Side-chain changes in a minibinder against riboflavin synthase

The binder covered a surface of bacterial riboflavin synthase made of a largely hydrophobic helix and neighbouring loops, where leucines lie among polar side chains and exposed backbone. The structures and effects described here are predictions from a structural model, plausible but never verified by measurement.

Target sequence: MFTGIIEDVGQVYRWRMRRGAGVLTLTTRLPLGGMKIGSSLAVNGVCLTVVAKAARRVTVDVSPETIKRTSFSGLKAGDPVNLERPLRLNDRLGGHLVTGHVDGVGVVEGIKKQGKFTCYSFRVPAALGRLLVPKGSVAVDGISLTVNDCGRRYFSVAVIPHTLERTNLRPRRLGDKVNVETDLIGKYIQKLVPSKHETRKRR

Starting binder sequence: SEREERVAYRAKEIAHRYIRLIVSARTQRGVLRYLRRARRELRGVRPRLRKALVAVLRKLARERLAFIEEENARANQ

Folding the sequences together gives this model.
């Protein structure tokens, strides 16, 4: 379980894909002494298993399904990545509950400064957009954020300077792909309660 | 209806509040107490919606209880 409060912005050291699967090595300032092999680490909001650690590097395995559902195929050496360790016994949930199971990929469509805030707009598949509500929670590359505005295929967030400085959002540009996880409650409701939002033509 | 939407909205807010309480609870007794309170506060919610929300909370409670048990065993070594 994660909180969507980023602990470190690491960097991709090496990314190797073999037969659809991948091995990702990244550098980090996270304290590795308490990190066990086999434990979870969120990388840009994706829950991955630590398979090796050495010096200031952590290696995780990435499944073919994860590569298909996330922005990971586009990672390159030097890319900044958001890192979060799993919630510990004495930790508080600072953001919202983030599972690390990404629902899909969004694309940065707009970046506008509005006073102290920076507004980011994202294009998303309709299936993902249907799970978003104004003032609800969303995780973007594992960052817990509040939805400002949303529609069938888009949403926006307002980001304070502290979040920009401590996450991979600061260097993001138009056209960049990001991992999106919608709120857990919305997914369970969608799955178990037939929607009165039957298929409606909104094109 | 607007009334049904308001009830669903309030039920979601209750569930989000108890998610935060359950995943932050430091004792097994605390987890179970929050789960019971959540079930009580969700009375009067449509049965399907209540069932869905309680299922989420129970899943998270089981995970938290297992985590606390593991941590307590390590502390007693």
């Amino acid at each position: 379980m994660f909180t969507g409060i980023i602990e470190d912005v690491g960097q991709v050291y090496r990314w190797r894909m073999r037969r659809g699967a991948g091995v990702l090595t990244l550098t980090t300032r996270l304290p590795l002494g308490g990190m066990k092999i086999g434990s979870s680490l969120a990388v840009n909001g994706v829950c991955l298993t630590v398979v090796a650690k050495a010096a200031r590097r952590v290696t995780v395995d990435v499944s073919p399904e994860t590569i298909k559902r996330t922005s990971f195929s586009g990672l390159k050496a030097g890319d900044p990545v958001n890192l979060e360790r799993p919630l510990r016994l004495n930790d508080r949930l600072g953001g919202h509950l983030v599972t690390g199971h990404v629902d899909g990929v969004g694309v940065v469509e707009g970046i506008k400064k509005q006073g102290k805030f920076t507004c980011y707009s994202f294009r998303v598949p309709a299936a993902l957009g249907r799970l978003l509500v104004p003032k609800g929670s969303v995780a973007v590359d594992g960052i817990s954020l509040t939805v400002n505005d949303c529609g069938r295929r888009y949403f926006s967030v307002a980001v304070i300077p502290h979040t920009l400085e401590r996450t991979n959002l600061r260097p993001r540009r138009l056209g960049d792909k990001v991992n999106v996880e919608t709120d857990l409650i919305g997914k369970y409701i969608q799955k178990l309660v037939p929607s009165k939002h039957e298929t409606r033509k909104r094109r | 209806s607007e009334r049904e939407e308001r009830v669903a909205y309030r039920a979601k807010e209750i569930a989000h509040r108890y998610i935060r309480l359950i995943v932050s609870a430091r004792t097994q007794r605390g987890v179970l107490r929050y789960l019971r309170r959540a079930r009580r506060e969700l009375r009067g919610v449509r049965p399907r919606l209540r069932k869905a929300l309680v299922a989420v909370l129970r899943k998270l409670a089981r995970e938290r209880l297992a985590f606390i048990e593991e941590e307590n065993a390590r502390a007693n070594q």

The 77-residue binder used its first and third helices to meet the target helix around I185 and the target loop from L87 to L97. Each candidate was built on the baseline, the best design up to that point, and compared with it.

When K12Y+H16Q was put into the binder's first helix, predicted affinity rose. The lysine had lain against target I185 and I189. The tyrosine kept those contacts, spread to V133, G136 and G186, and hydrogen-bonded to D183 and the S137 backbone. Binder Q16 preserved the histidine's hydrogen bond to target D183, with less packing. The ring's wider reach may have helped, though neither change was tested alone. Both were carried forward.

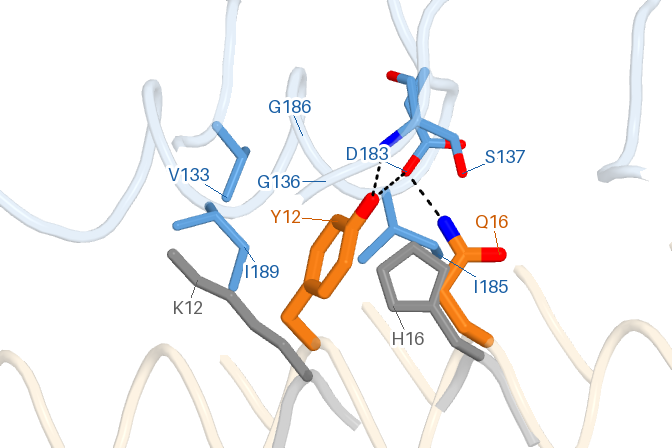
K12Y+H16Q near target S137, D183 and I185, with old side chains gray, new ones orange and target residues blue. Each close-up shows one of several predicted models, with close polar atoms joined by dashes; the description keeps to bonds found in a majority of the models.

Through S24T+F67L the binder was modified again, and its modelled affinity rose. In the first helix, a serine hydrogen bond to the target L93 backbone gave way to threonine packing against R92 and L93. In the third, the smaller leucine stayed on target L89 but left R88. The pair joined the baseline, although binder Y12 lost its hydrogen bond to target D183.

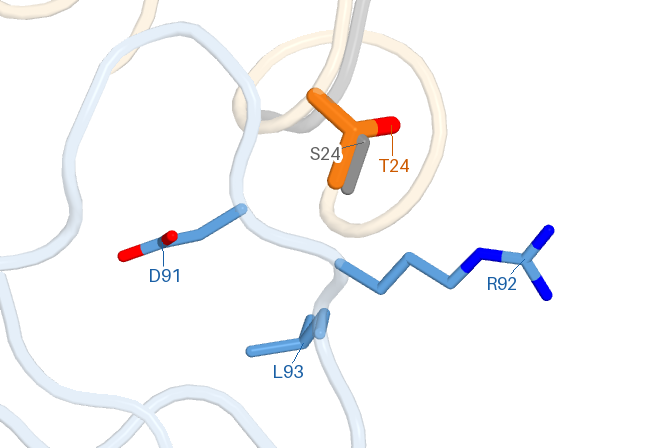
S24T beside target D91, R92 and L93.

With V56I in its third helix, the binder was predicted to bind about as before. Valine already touched target L184 and Y188, and the extra carbon reached I185 without evident benefit. The baseline kept valine.

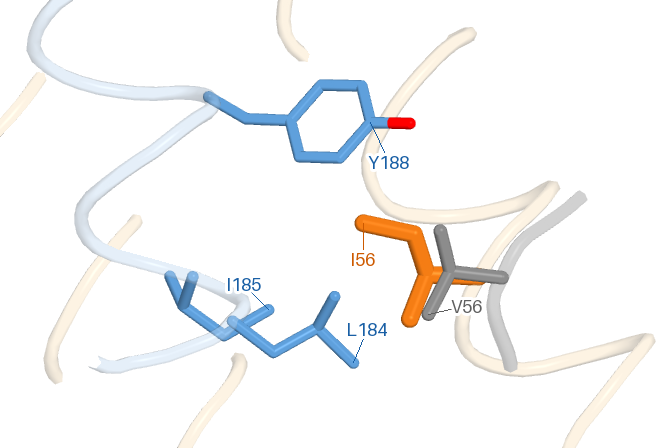
V56I beside target L184, I185 and Y188.

The I19H candidate was assessed next, and its computed binding was far weaker than the baseline's. This first-helix isoleucine had bridged target L97 and I185. Histidine hydrogen-bonded to the L97 backbone but lost I185, suggesting that a polar ring was a poor fit between aliphatic side chains.

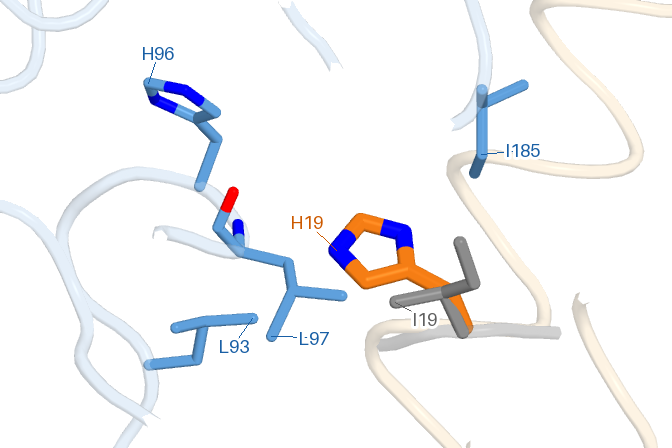
I19H among target H96, L97 and I185.

The verdict on R20V+L67I was greatly reduced predicted binding. Binder R20, in the first helix, had hydrogen-bonded to the backbone of target L93 and G95, which a valine side chain cannot do, while binder L67 had rested on target L89. The candidate could not be placed reliably on the target, so its new contacts were unknown.

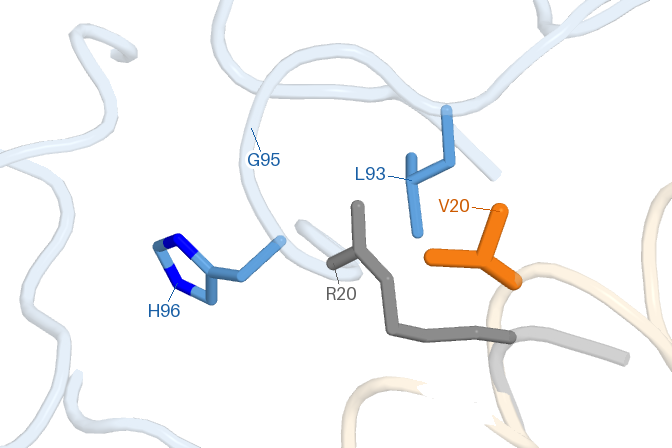
R20V near target L93, G95 and H96.

In modelled binding, the Y12F+L53A candidate was impaired. Phenylalanine retained the tyrosine's packing, whereas alanine in the third helix gave up the leucine's contact with target I185. Lost hydrophobic cover was a plausible cause, but its effect could not be separated from that of the missing hydroxyl.

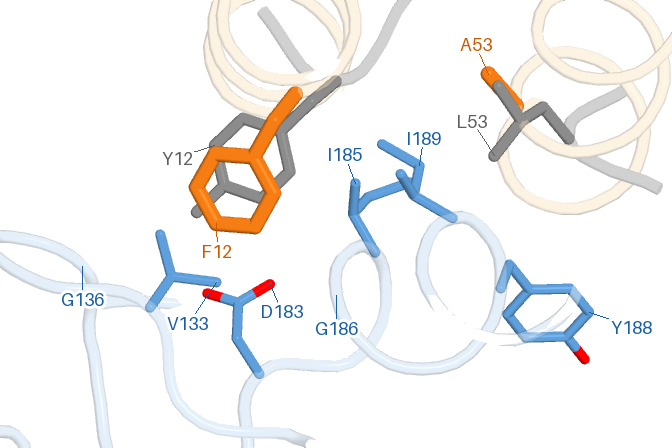
Y12F+L53A near target V133, I185 and I189.

When L49R+L67E went into the third helix, predicted affinity fell steeply. Binder L49 had nestled against target Y188, I189 and L192, and binder L67 against target L89. No trustworthy arrangement of the complex emerged, but charged groups probably suited these greasy patches poorly.

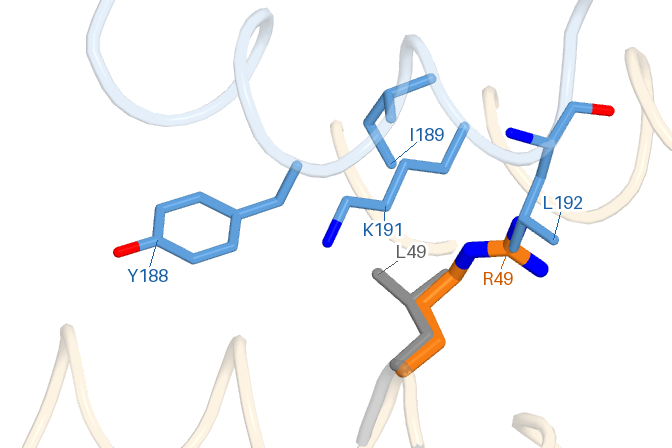
L49R, overlaid on the earlier design's position, near target Y188, I189 and L192.

Modified through L49F, the binder held roughly steady in computed affinity. The ring kept target Y188 and L192 while losing I189. This site appeared to tolerate another hydrophobic shape, but the baseline retained leucine.

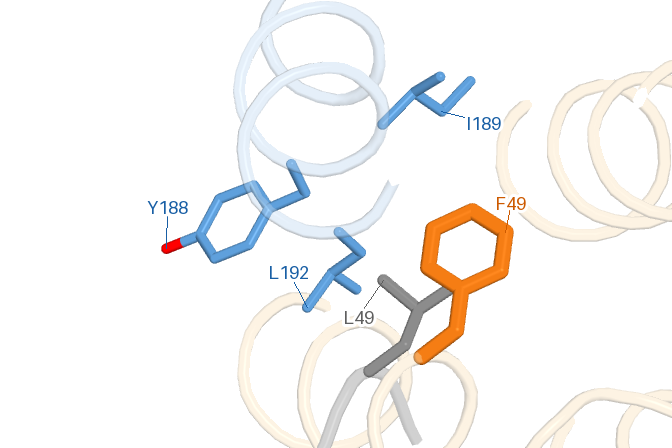
L49F beside target Y188, I189 and L192.

Once Y12L+V56W was introduced, the binder was expected to bind far more loosely. Leucine reached target I185 and I189 but no longer V133 or G186. Tryptophan found no partners beyond the valine's, and binder A15 and L53 came away from target I185. Too little side chain at one site, too much at the other, or both could have been responsible.

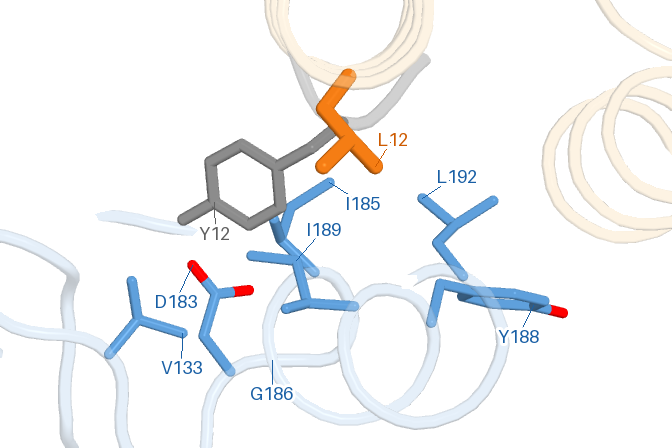
Y12L near target V133, I185, G186 and I189.

For the A15G candidate, predicted binding was stronger than the baseline's. The first-helix alanine had pressed on target I185, which glycine only grazed, and binder Y12 regained its hydrogen bond to target D183. Removing the methyl group may have let the helix settle more comfortably. The change was carried forward.

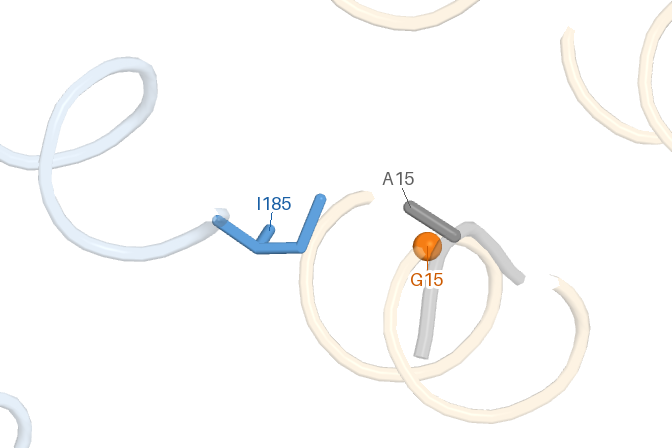
A15G beside target I185.

The computed verdict on I19F+V56L was sharply reduced binding. Phenylalanine kept target L97 but exchanged I185 for L93 and H96, while leucine kept target L184 and lost Y188. Both changes were hydrophobic, yet each surrendered contact with the target helix, so shape seemed to matter too.

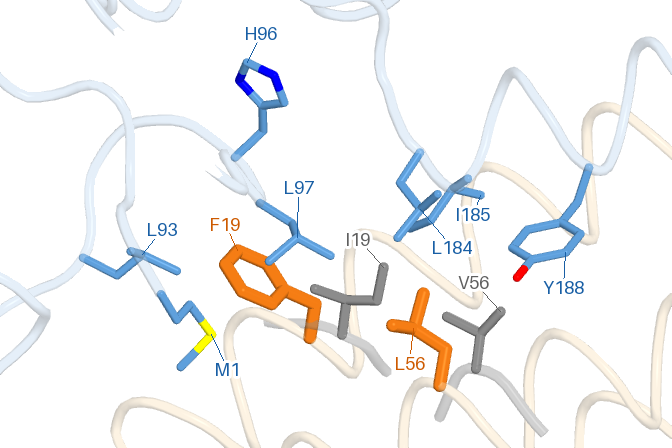
I19F+V56L among target H96, L97, I185 and Y188.

As for predicted binding, the candidate with R20V alone was impaired. Valine still touched target L93, but the hydrogen bonds to the L93 and G95 backbone vanished. This isolated change suggested that arginine's long reach and hydrogen-bond donors offered the loop something that packing did not replace.

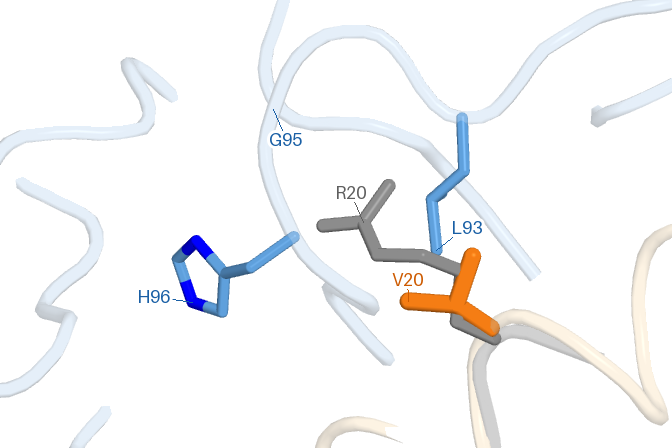
R20V beside target L93, G95 and H96.

When Y12F+V56Y was put into the binder, modelled affinity dropped a long way. Without the hydroxyl, binder position 12 lost its hydrogen bonds to target D183 and the S137 backbone, and it also left V133. The tyrosine at 56 added bulk but met only target L184 and Y188, as valine had. Either change might have done the damage.

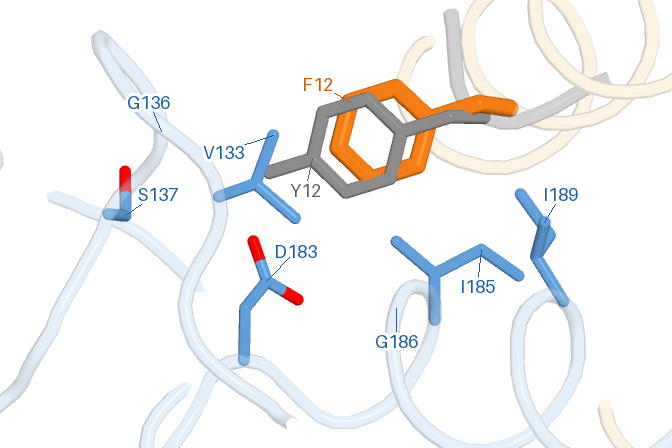
Y12F near target V133, S137 and D183.

The binder was next modified through R20W+R26N, and its predicted affinity fell heavily. Tryptophan lay against target T3, L93, G94 and H96 without arginine's backbone hydrogen bonds. In the binder's loop, asparagine maintained the hold on target N90 and added a bond to its backbone. Farther off, binder R64 lost target L89, hinting that the disturbance had spread.

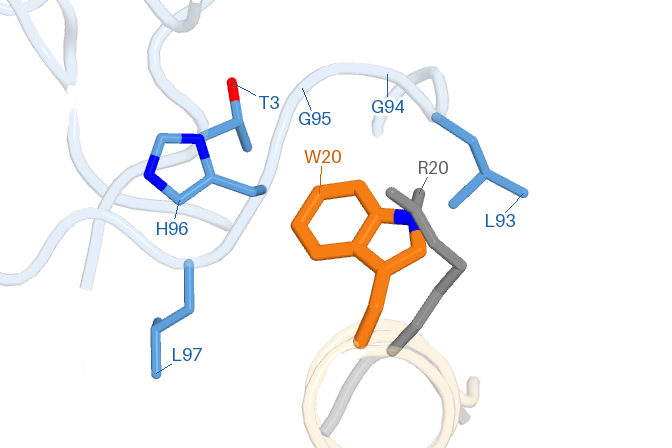
R20W among target T3, L93, G94 and H96.

With E63R in the third helix, the binder was expected to bind much as before. Glutamate had only brushed target M1, whereas arginine leaned on it. Neither that contact nor the reversed charge seemed to count for much, and the baseline stood.

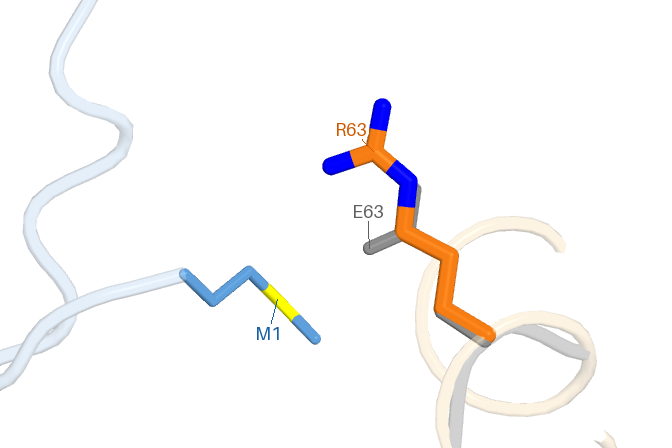
E63R beside target M1.

When R20L+V23I was assessed, its computed binding was far weaker than the baseline's. Leucine touched target G95 and H96 but could not hydrogen-bond to the loop. The first-helix isoleucine added target L97 to the valine's M1 and L87, while binder L49 and L53 lost target Y188. The result fitted a need for R20, though V23I may have contributed.

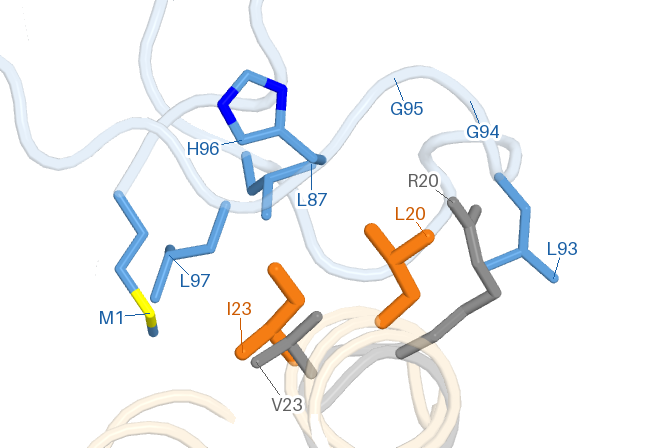
R20L+V23I among target M1, L87, G95 and L97.

The verdict on L49R+L67E, now on the baseline containing G15, was greatly reduced predicted binding. Arginine held target L192 but lost Y188, as did binder L53. Glutamate found no lasting partner, where the baseline's leucine had by now lain against target R88. The charged pair apparently could not replace the leucines' packing.

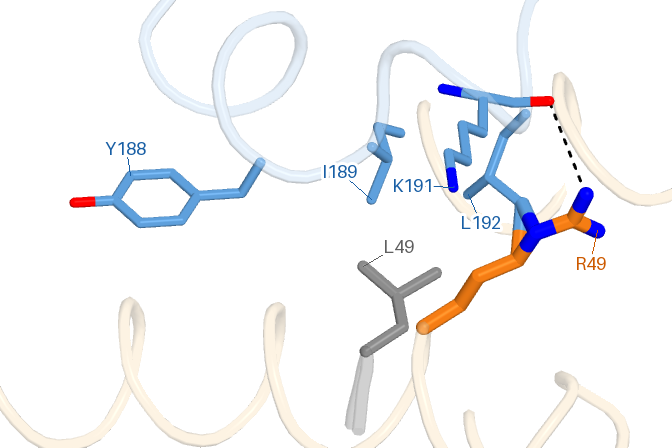
L49R near target Y188, K191 and L192.

In modelled binding, the T24F candidate was severely impaired. Threonine had been only skimming target D91 and L93. Phenylalanine reached target T3, L87, R92 and L93, but binder V23 lost target M1 and L87. The ring may have made its own contacts by prying its neighbour away.

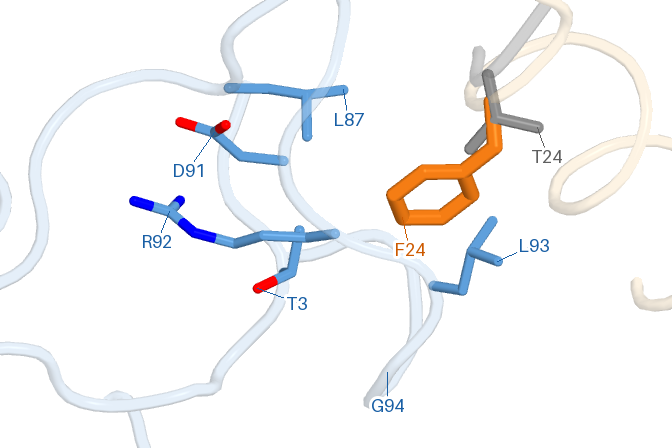
T24F among target T3, L87, R92 and L93.

The best design overall carried K12Y+A15G+H16Q+S24T+F67L. It was predicted to bind far better than the starting binder, with a confidently modelled interface.

Final binder sequence: SEREERVAYRAYEIGQRYIRLIVTARTQRGVLRYLRRARRELRGVRPRLRKALVAVLRKLARERLALIEEENARANQ

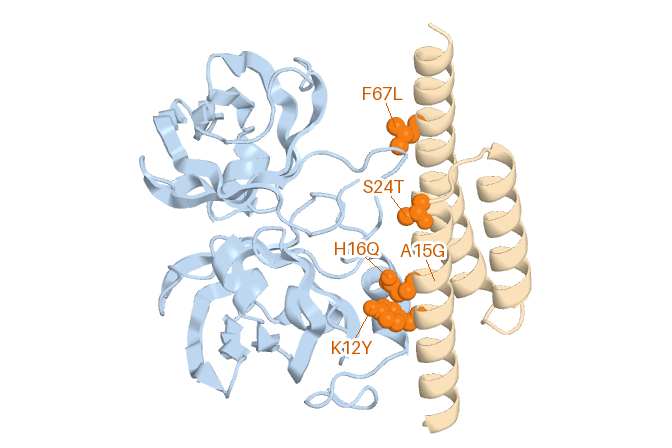
The whole final complex, with the target pale blue, the binder pale orange and side chains that differ from the start as orange spheres.

Around the target helix, the predictions favored a tyrosine at binder position 12, combining broad packing with hydrogen bonds to target D183 and S137. Beside it they favored glycine at 15 and accepted a hydrogen-bonding glutamine at 16. Binder I19, L49, L53 and V56 supplied moderately sized hydrophobic side chains, with phenylalanine tolerated at 49 and isoleucine at 56.

Along the target loop, the predictions favored arginine at binder position 20 for its backbone hydrogen bonds, and a small residue at 24, where threonine arrived together with leucine at 67. Binder V23 and L60 added packing, while R26 and R64 hydrogen-bonded to target N90 and L89, though none of these was tested alone. The clearest things to avoid were replacing R20, a polar ring at 19 and a bulky ring at 24. Charges at 49 and 67, aromatics at 56, alanine at 53 and replacements for Y12 were also disfavored, but only on the evidence of paired changes.